Client: The target is the DUF3293 domain-containing protein from Motilimonas pumila, and the binder is a nanobody. Each chain is numbered sequentially from its first residue.
Target sequence: MLSKLQQNLWQLYQSTVFEWQSSSPDFDDFAIITAHNPRGNVCCAEENMLLHQQFLQELLLGDLRFAPIVGCAPDNSHRELSLAVACDLPYALELARRWQQNAIYWVAQNQLYLYSVLISMPRA
Starting nanobody: EVQLVESGGGLVQAGGSLGLSCSASGLIFGSAVSGWYRQAPGKQREFVARILSSGSTFYADTVKGRFTISRDNAKNTVYLQMNSLKPEDTAVYYCSSNTNRFNDYWGQGTLVTVSS

In silico complex, binder last:
């Protein structure tokens, strides 16, 4: 059951536009995952950068291919540093649960999908 | 085979104006989220302005009231009109366009230098 706050977050997730922070990688399928703002709770910039660095370290230790990407609100009022992670979807969902993310993005066949992790999707 | 080509950069005195344009091949700006970014030497690339496929526009606080983004769908061209230029506006300006929310494309950039 989504609160009004969670419904607003879901709408923001659906409007997010992504910017590669270097040349886009030659990935086939990948997930876009942030470590920022666990459970959707807004953290300060220092906390979010620490979470991001820890997430980076986990991916490095797991020998995963990744590239930096930023999720942007259309009005640019919010920017979340994220990682595109070349992995399969079950692994991406497990990462997202460990990093307490409400949702992640999945890219396959040149399409962007939004998957809920800690929250339920609204009924269509 | 998507190409974005900026033009209009150059040297201008503080207080002056300059218009940038961005032409595209391989994509349609009217169906994309497009914008302008800039990068000063030794700094990270920063957002300047965005125009949505709907025509809605957004600006960085540092440029509001001075810069105007617009789009001409018939010419498939995005513009940035820059007025009241300041030395801190000196940067390489990049046109960007995004399709499907994660496919971003970038031009080569055009240098704008604002002298005092």
């Amino acid at each position: 059951m989504l609160s009004k706050l969670q419904q607003n977050l879901w709408q923001l997730y659906q409007s997010t536009v992504f910017e590669w922070q270097s040349s886009s990688p030659d990935f086939d399928d990948f997930a876009i995952i942030t470590a920022h703002n666990p459970r959707g709770n807004v953290c300060c910039a220092e906390e979010n950068m620490l979470l991001h660095q820890q997430f980076l370290q986990e991916l490095l230790l797991g020998d995963l291919r990744f590239a930096p990407i930023v999720g942007c609100a259309p009005d640019n009022s919010h920017r979340e540093l994220s990682l595109a992670v070349a992995c399969d979807l079950p692994y991406a969902l497990e990462l997202a649960r460990r990093w307490q993310q409400n949702a992640i993005y999945w890219v396959a066949q040149n399409q962007l999908y939004l998957y809920s992790v800690l929250i339920s999707m609204p009924r269509a | 085979e998507v190409q974005l080509v900026e033009s209009g950069g150059g040297l201008v005195q503080a207080g002056g104006s300059l218009g940038l344009s961005c032409s595209a091949s391989g994509l349609i700006f009217g169906s994309a989220v497009s914008g302008w970014y800039r990068q000063a030497p030794g700094k990270q690339r920063e957002f300047v302005a965005r125009i949505l496929s709907s025509g809605s526009t957004f600006y960085a606080d540092t440029v509001k009231g001075r810069f105007t983004i617009s789009r001409d769908n018939a010419k498939n061209t995005v513009y940035l009109q820059m007025n009241s230029l300041k030395p801190e506006d000196t940067a390489v300006y990049y046109c960007s366009s995004n399709t499907n929310r994660f496919n971003d494309y970038w031009g080569q950039g055009t240098l704008v230098t604002v002298s005092s």
What happens with Gly30 to Ser in CDR1, Leu52 to Met in CDR2 and Thr99 to Val in CDR3?

Consultant: Keep in mind that both the structures and the verdicts on binding here are computed predictions, not laboratory measurements. The modelled interface improves with these three mutations, so this mutant becomes the parent. Leu52 packs on the target's Pro74, and Met52 does the same. Positions 30 and 99 have no steady target contact before or after. The shifts are elsewhere: the binder's Val33 now packs on target Val17 and Phe102 reaches target Phe30, while Asp104 stops packing on target Trp20. The extra nonpolar contact may contribute, but nothing separates the three mutations.

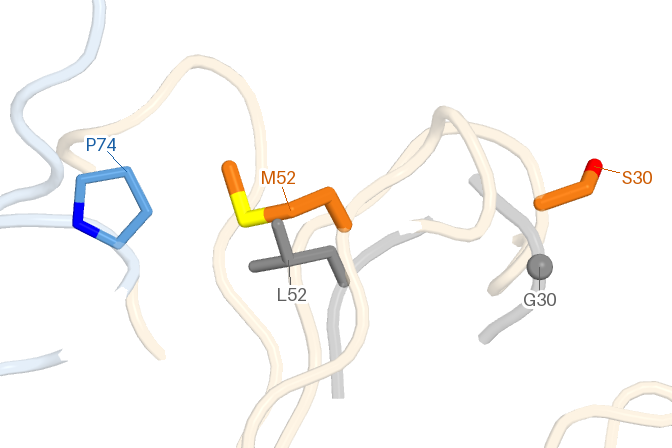
Leu52 to Met and Gly30 to Ser, with old side chains in gray, new ones in orange and the target's Pro74 in blue. In every panel, a dashed line is a polar contact in that particular model; the text goes by what most predictions agree on, which may be fewer bonds.

Client: On that parent, what about Met52 back to Leu, Ser54 to Asp and Phe58 to Tyr, all in CDR2?

Consultant: This mutant is disfavored by the calculation, and the parent stays. Yet the contacts look much alike. Leu52 still packs on target Pro74, and Tyr58 covers target Pro74 and Asp75 just as Phe58 does. Position 54 touches nothing steadily as Ser or as Asp. Phe102 even gains packing on target Phe18. The contact list therefore doesn't explain the drop, and the blame can't be assigned to one mutation.

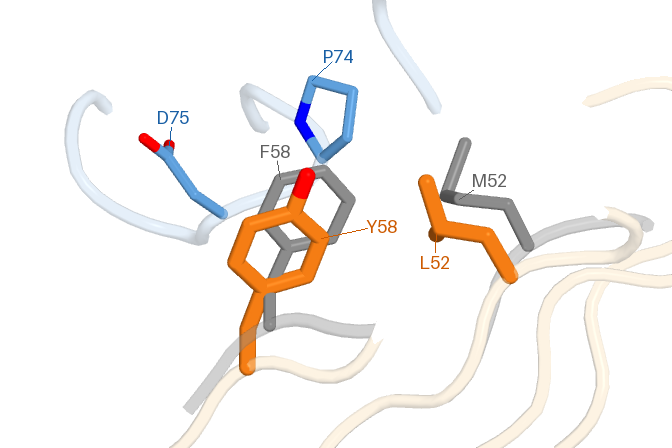
Phe58 to Tyr and Met52 to Leu beside the target's Pro74 and Asp75.

Client: Next, Ala32 to Asn in CDR1, Ser56 to Thr in CDR2 and Asn103 to Gln in CDR3?

Consultant: The score hardly moves, so the parent is kept. Positions 32 and 56 lack steady target contacts in either form. At 103, Asn hydrogen-bonds to target Asn110, whereas the longer Gln makes only marginal contact with it. That bond may be worth little in the prediction, although a small benefit from another mutation could be hiding its loss.

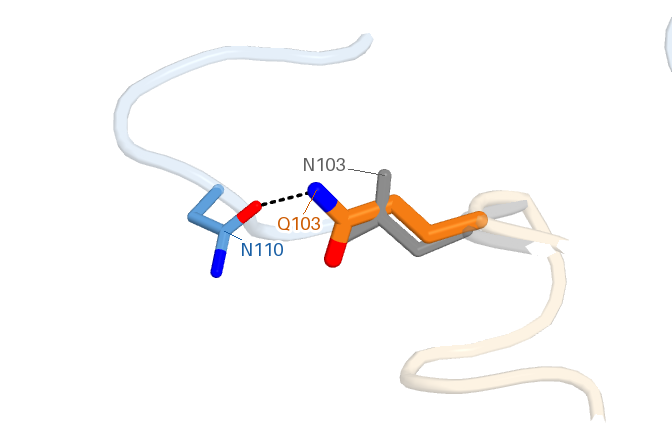
Asn103 to Gln near the target's Asn110.

Client: And Phe58 to Gly in CDR2 with Arg101 to Asn in CDR3?

Consultant: The mutant is predicted to bind much more weakly, and the parent stands. In the parent, Phe58 packs on target Pro74 and Asp75. The Arg101 side chain hydrogen-bonds to the backbone of target Tyr13, Gln14 and Thr16 and packs on Gln14, Val17 and Leu112, while its backbone pairs with that of Phe18. The mutant's placement is too uncertain to read new contacts. A likely reason is lost reach and bulk: Gly has no side chain, and Asn is shorter than Arg and uncharged. Which loss matters more stays open.

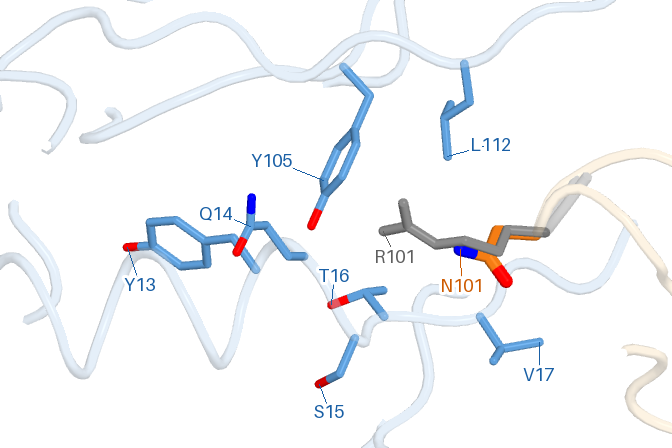
Arg101 to Asn, with the target's Tyr13, Gln14, Ser15, Thr16, Val17, Tyr105 and Leu112.

Client: What if Arg50 in CDR2 goes to Thr, with Asn98 to Lys and Phe102 to Gly in CDR3?

Consultant: The modelled interface deteriorates badly, so the parent remains. Arg50 forms a salt bridge with target Glu19, hydrogen-bonds to the backbone of Ala73 and Pro74 and packs on Pro74, despite lying close to the like-charged Arg79 of the target. Asn98's side chain hydrogen-bonds to the backbone of target Phe18. Phe102 packs on target Phe30, Val107, Asn110, Gln111 and Leu112, and its backbone bonds to Trp20. No trustworthy pose replaces these contacts. Thr cannot make a salt bridge and Gly offers no ring, which plausibly hurts, but the three effects are tangled.

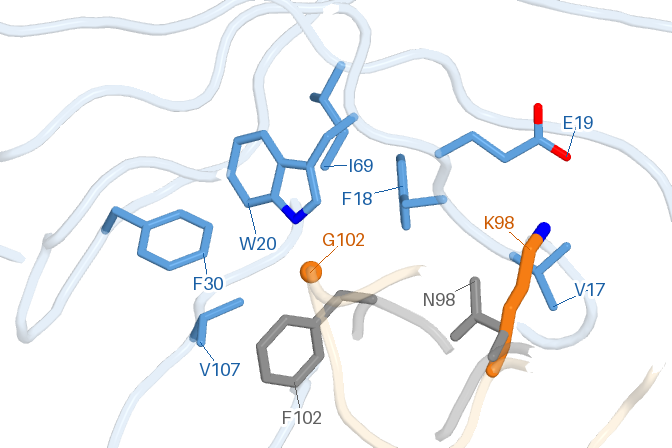
Phe102 to Gly and Asn98 to Lys, laid onto the earlier design's pose, with the target's Val17, Phe18, Glu19, Trp20, Phe30, Ile69 and Val107.

Client: A milder pair in CDR3, then: Phe102 to Tyr and Asp104 to Thr?

Consultant: By the score this mutant is far inferior, and it is not carried forward. Phe102 occupies the largely nonpolar patch around target Phe30, Val107 and Leu112, and Asp104 packs on target Glu19. The prediction gives no reliable position for either replacement. Tyr keeps the aromatic ring but adds a polar hydroxyl, which may suit that patch poorly. Thr also removes the charge at 104, so the pair cannot be split.

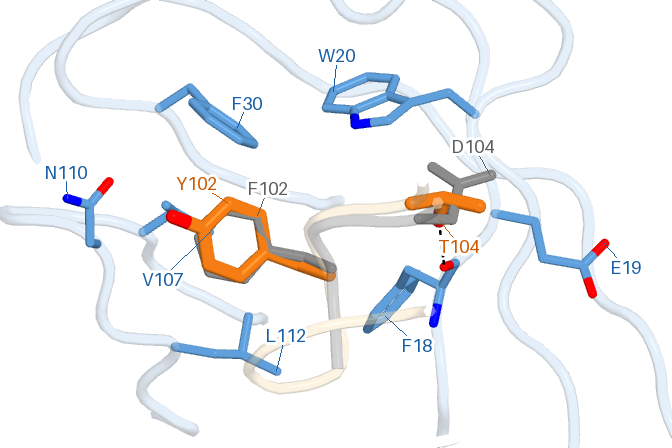
Phe102 to Tyr and Asp104 to Thr, with the target's Phe18, Glu19, Trp20, Phe30, Val107, Asn110 and Leu112.

Client: How does the CDR2 pair Met52 to Leu and Phe58 to Tyr do without a change at Ser54?

Consultant: It is expected to hurt, and the parent holds. Leu52 keeps its packing on target Pro74, and Tyr58 keeps Pro74 and Asp75. Phe102 gains target Phe18, while Val33 loses target Val17. Asp54 is evidently not needed for this pair to score worse. Whether Leu52, Tyr58 or both are responsible remains unknown, and the direct contacts give no clear reason.

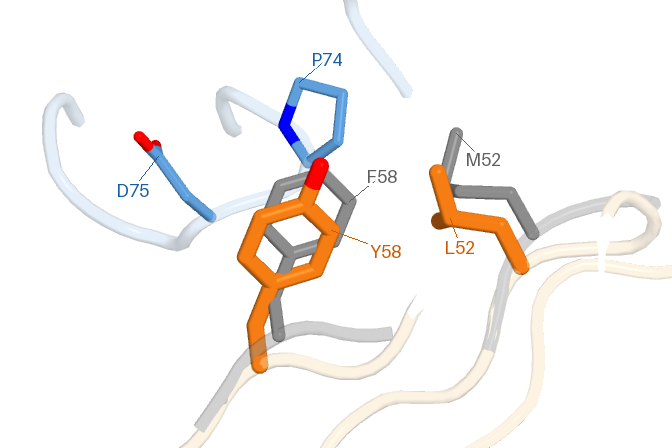
Phe58 to Tyr and Met52 to Leu, with the target's Pro74 and Asp75.

Client: Try Val33 to Thr in CDR1, Phe58 to Leu in CDR2 and Asp104 to Glu in CDR3.

Consultant: The calculation strongly disfavors this combination; the parent is unchanged. Val33 packs on target Val17, Phe58 on Pro74 and Asp75, and Asp104 on Glu19. All three replacements are modelled too loosely to describe. Each looks conservative, but Thr is more polar than Val, Leu lacks Phe's ring, and Glu is longer than Asp. Any of these differences could matter, and the trial doesn't say which.

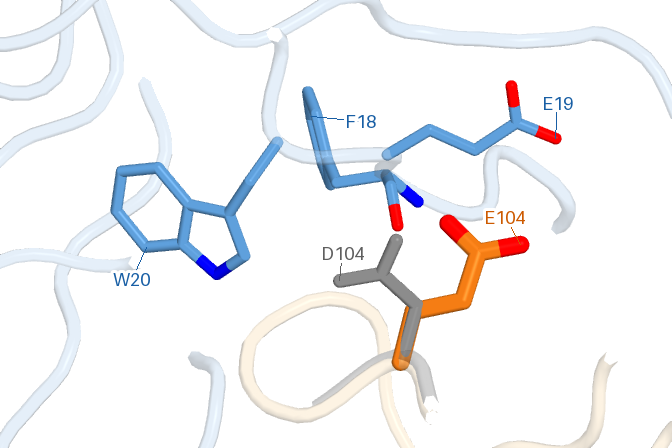
Asp104 to Glu, laid onto the earlier design's pose, with the target's Phe18, Glu19 and Trp20.

Client: And bulkier choices: Val33 to Phe in CDR1 and Met52 to Trp in CDR2, together with Arg101 to Val in CDR3?

Consultant: Much weaker binding is predicted, so the parent stays. Val33 and Met52 pack on target Val17 and Pro74 respectively, and Arg101 holds the backbone of Tyr13, Gln14 and Thr16 through its side chain. The mutant has no dependable pose. Val's nonpolar side chain cannot make Arg101's hydrogen bonds, a probable part of the loss. The two larger aromatic residues may add to it.

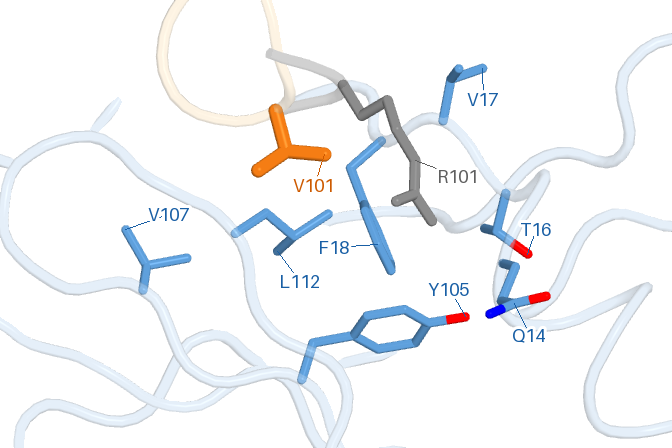
Arg101 to Val, laid onto the earlier design's pose, with the target's Gln14, Thr16, Val17, Phe18, Tyr105, Val107 and Leu112.

Client: Does Arg50 to Lys in CDR2 work, alongside Asn98 to Asp and Asn103 to Asp in CDR3?

Consultant: No improvement here: the modelled interface is much worse, and the parent is retained. Arg50 bridges to target Glu19 and bonds to the backbone of Ala73 and Pro74. Asn98 bonds to the backbone of target Phe18, and Asn103 to target Asn110. None of the new side chains can be placed with confidence. Lys preserves the positive charge, so charge at 50 is not enough to rescue this mutant. The two added negative charges may be unwelcome, but their effect isn't isolated.

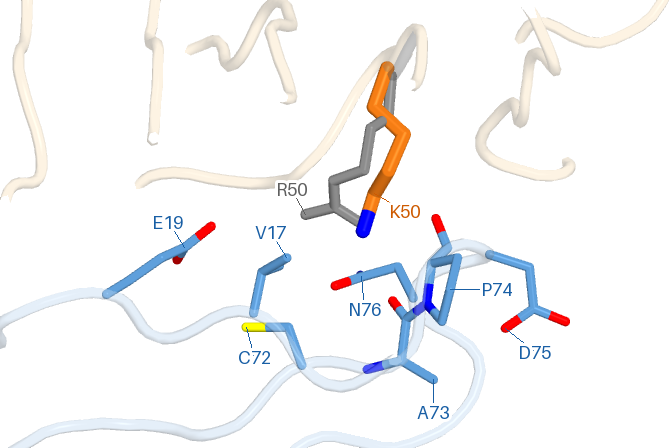
Arg50 to Lys, laid onto the earlier design's pose, with the target's Val17, Glu19, Cys72, Ala73, Pro74, Asp75 and Asn76.

Client: What about Ser53 to Thr and Ser54 to Asp in CDR2, with Asn103 to Gln in CDR3?

Consultant: This mutant is superior by the score and becomes the new parent. Positions 53 and 54 stay free of steady target contacts. Gln103 now hydrogen-bonds to target Asn110, as Asn103 does, and the framework residue Phe47 gains packing on target Asp75. Gln103 is therefore compatible with a better prediction, though its earlier trial, in other company, is neutral. The contacts don't show which mutation brings the gain.

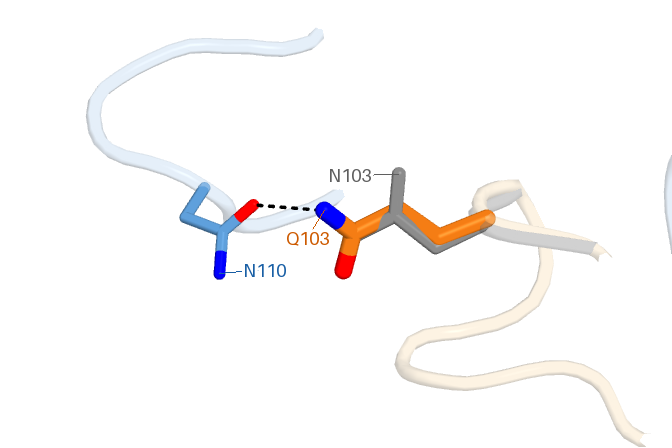
Asn103 to Gln with the target's Asn110.

Client: On this new parent, take Met52 to Phe in CDR2, and Asn98 to Ala and Asp104 to Leu in CDR3.

Consultant: The change is expected to hurt, and the parent is kept. Phe52 holds target Pro74 and adds Val17, and Leu104 packs on target Glu19, where Asp104 has only fleeting contacts. Against that, Ala98 loses the side-chain hydrogen bond to the backbone of Phe18 and most of its contact with Val17. Arg50 trades Pro74 for Val17, Phe102 gains Phe18, and Arg101 drops its bond to the Tyr13 backbone. The missing polar group at 98 is a reasonable suspect: more packing doesn't make up for the losses.

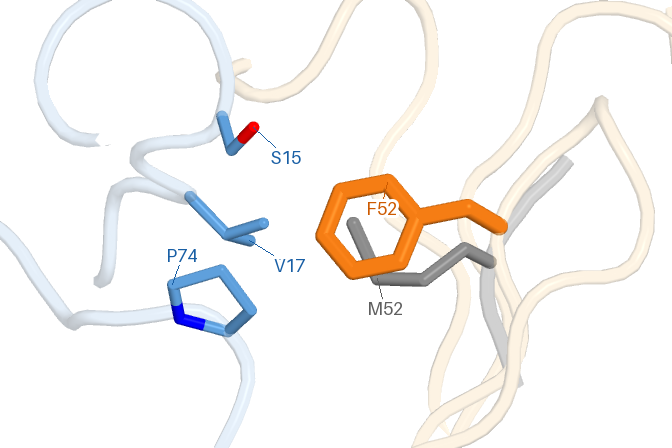
Met52 to Phe, with the target's Ser15, Val17 and Pro74.

Client: Now Phe58 to Trp in CDR2, with Arg101 to Phe and Asp104 to Pro in CDR3?

Consultant: The prediction falls steeply, leaving the parent in place. Phe58 packs on target Pro74 and Asp75, Arg101 bonds to the backbone of Tyr13, Gln14 and Thr16, and Asp104 lightly touches Phe18, Glu19 and Trp20. The replacements have no well-defined place in the model. Phe at 101 has bulk but no polar group for those hydrogen bonds, which probably counts against it. Trp58 and Pro104 remain possible culprits too.

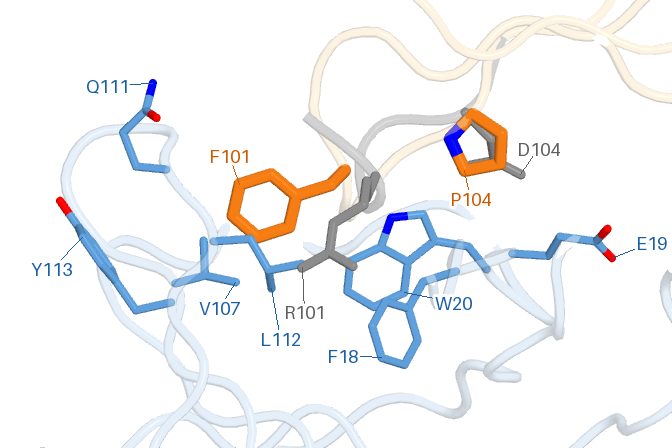
Arg101 to Phe and Asp104 to Pro, laid onto the earlier design's pose, with the target's Phe18, Glu19, Trp20, Val107, Gln111, Leu112 and Tyr113.

Client: And Phe58 to Met in CDR2, Arg101 to His and Phe102 to Thr in CDR3?

Consultant: This one is predicted to bind far more weakly, and the parent stays. It alters three contact residues at once: Phe58 at the Pro74 loop, Arg101 along Tyr13 to Phe18, and Phe102 against Phe30, Val107 and Leu112. The new arrangement is not resolved with any certainty. Met and Thr both lack an aromatic ring, and His is shorter than Arg, so the mutant probably fills these sites less well. No single mutation can be held responsible.

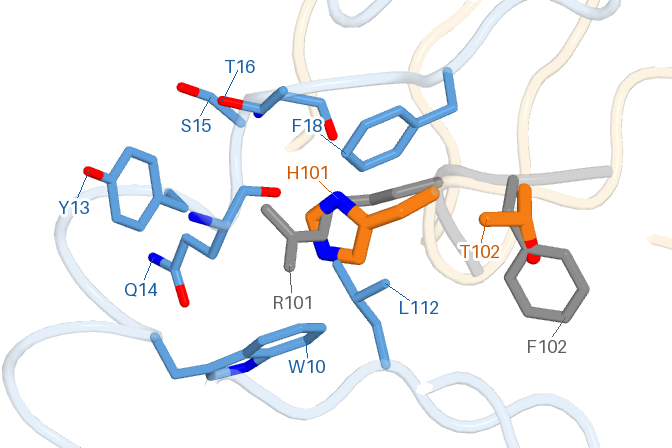
Arg101 to His and Phe102 to Thr, with the target's Trp10, Tyr13, Gln14, Ser15, Thr16, Phe18 and Leu112.

Client: Phe58 to Glu in CDR2, with Arg101 and Phe102 in CDR3 both to Tyr?

Consultant: The modelled interface deteriorates sharply; the parent is untouched. Phe58 lies against target Pro74 and Asp75, so Glu58 would bring a negative charge close to another one, a likely penalty. Tyr101 lacks Arg's positive charge, and Tyr102 again adds a hydroxyl in a mainly nonpolar patch. The pose is too doubtful to show what each one does.

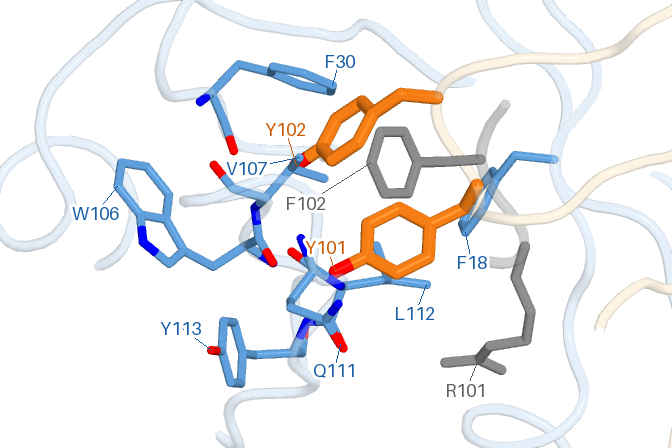
Arg101 to Tyr and Phe102 to Tyr, laid onto the earlier design's pose, with the target's Phe18, Phe30, Trp106, Val107, Gln111, Leu112 and Tyr113.

Client: Ser31 to Thr in CDR1, with Met52 to Leu and Phe58 to Tyr in CDR2, on the current parent?

Consultant: It is inferior by the score, so the parent remains. Position 31 has no steady target contact as Ser or Thr. Leu52 still packs on target Pro74, and Tyr58 on Pro74 and Asp75. The Leu52 and Tyr58 pair thus scores worse in a second parent as well, but the contacts again offer no explanation.

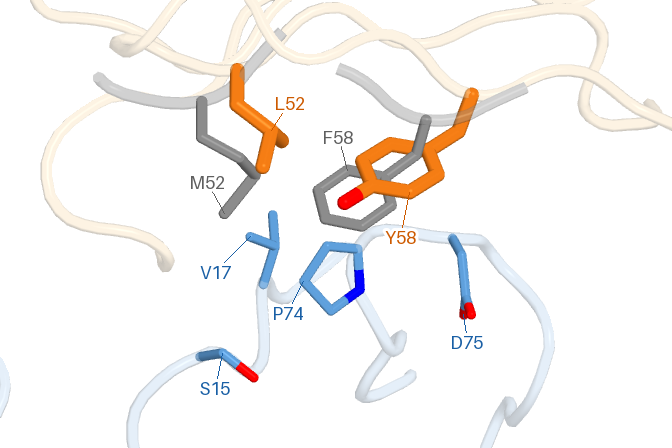
Phe58 to Tyr and Met52 to Leu, with the target's Ser15, Val17, Pro74 and Asp75.

Client: Two CDR1 mutations next: Ile28 to Thr and Phe29 to Leu.

Consultant: They are favored by the calculation, and this mutant becomes the parent. Neither position has a steady target contact, old or new. Elsewhere, Asp104's side chain gains a hydrogen bond to the backbone of target Trp20, while Phe47 loses its packing on Asp75. Any benefit is presumably indirect, perhaps through the loop's own shape, but the contacts cannot confirm that.

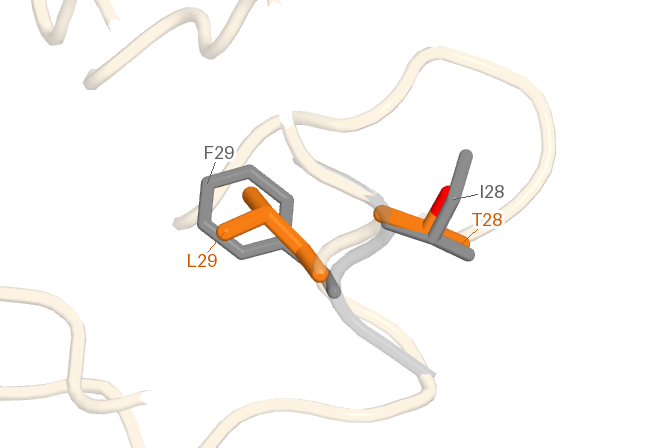
Ile28 to Thr and Phe29 to Leu, with no target residue close enough to be drawn.

Client: With that parent, Met52 to Tyr in CDR2 and Phe102 to Ser in CDR3?

Consultant: A large loss is predicted, and the parent is kept. Met52 packs on target Pro74. Phe102 packs on Phe30, Val107, Asn110, Gln111 and Leu112, with a backbone hydrogen bond to Trp20. The mutant settles into no convincing pose. Ser is small and polar where Phe is large and nonpolar, so a poorly filled patch is the likeliest cause, though Tyr52 may also contribute.

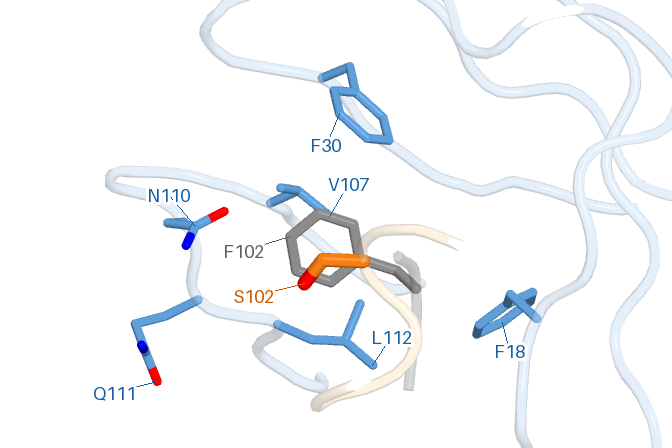
Phe102 to Ser, laid onto the earlier design's pose, with the target's Phe18, Phe30, Val107, Asn110, Gln111 and Leu112.

Client: And three in CDR3: Asn98 to Trp, Phe102 to Gln and Asp104 to Asn?

Consultant: The mutant is far inferior by the score, so the parent stands. Here the new contacts can be read. Trp98 keeps target Val17 and the bond to the Phe18 backbone, and adds packing on Glu19. Gln102 keeps its backbone bond to Trp20 and packs on Phe18 and Val107, but loses Phe30, Asn110, Gln111 and Leu112. Asn104 keeps its bond to the Trp20 backbone but no longer packs on Glu19. Phe47 gains Asp75, and Tyr37 loses its packing on Glu19. Polar Gln probably suits the nonpolar patch less well than Phe, though the other two mutations may share the blame.

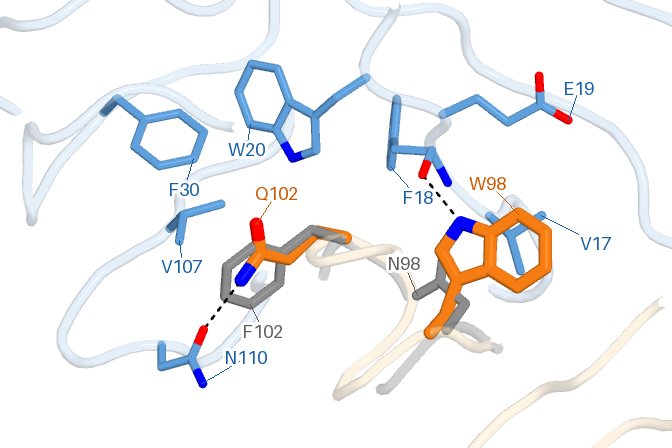
Phe102 to Gln and Asn98 to Trp, with the target's Val17, Phe18, Glu19, Trp20, Phe30, Val107 and Asn110.

Client: Which design is best overall, and how does it compare with the start?

Consultant: The best is the parent created by Ile28 to Thr and Phe29 to Leu. It also carries Gly30 to Ser, Leu52 to Met, Ser53 to Thr, Ser54 to Asp, Thr99 to Val and Asn103 to Gln. It is predicted to bind much more tightly than the starting design, with moderate confidence in the modelled interface.
Final nanobody: EVQLVESGGGLVQAGGSLGLSCSASGLTLSSAVSGWYRQAPGKQREFVARIMTDGSTFYADTVKGRFTISRDNAKNTVYLQMNSLKPEDTAVYYCSSNVNRFQDYWGQGTLVTVSS

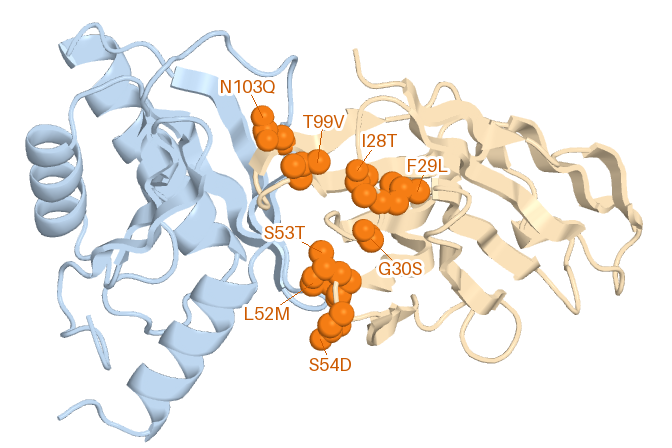
The whole final complex, with the target in pale blue, the binder in pale orange and the side chains that differ from the start as orange spheres.

Client: So what does this target want from a binder?

Consultant: The predictions favor a CDR3 that lies along the target's Tyr13 to Trp20 stretch and reaches Phe30, Val107 and Leu112, with CDR2 covering the Ala73 to Asp75 loop.

Position 101 wants Arg, long and positively charged, able to hydrogen-bond to exposed backbone. Asn, Val, Phe, His and Tyr all coincide with large predicted losses. Position 102 wants Phe: Gly, Tyr, Thr, Ser and Gln fare just as badly, so the advice is to avoid small or polar side chains there. Every one of those mutants carries other mutations, so these are strong patterns, not isolated proofs.

In CDR2, Arg50 pairs with target Glu19. Thr and even Lys appear only in much worse mutants. Phe58 suits the loop at Pro74 and Asp75, and a negative charge there looks especially risky. Tyr58 is tested only beside Leu52, and that pair scores worse each time. Met52 is the safest choice at its position, since Phe, Tyr and Trp bring no gain in the combinations tried.

Asn98 and Asp104 are best left alone, as every mutant that changes them scores worse, always in company. The same caution covers Val33, which packs on target Val17. Position 103 accepts Asn or Gln, both able to bond to target Asn110, while Asp appears only in a much worse mutant. Tyr37 and Phe47 also touch the target but are never varied, so their tolerance is unknown.

Finally, residues away from the interface deserve attention. The mutations at 28, 29, 30, 53, 54 and 99 make no steady target contact, yet all are part of mutants that improve the prediction. How much each one contributes remains unresolved.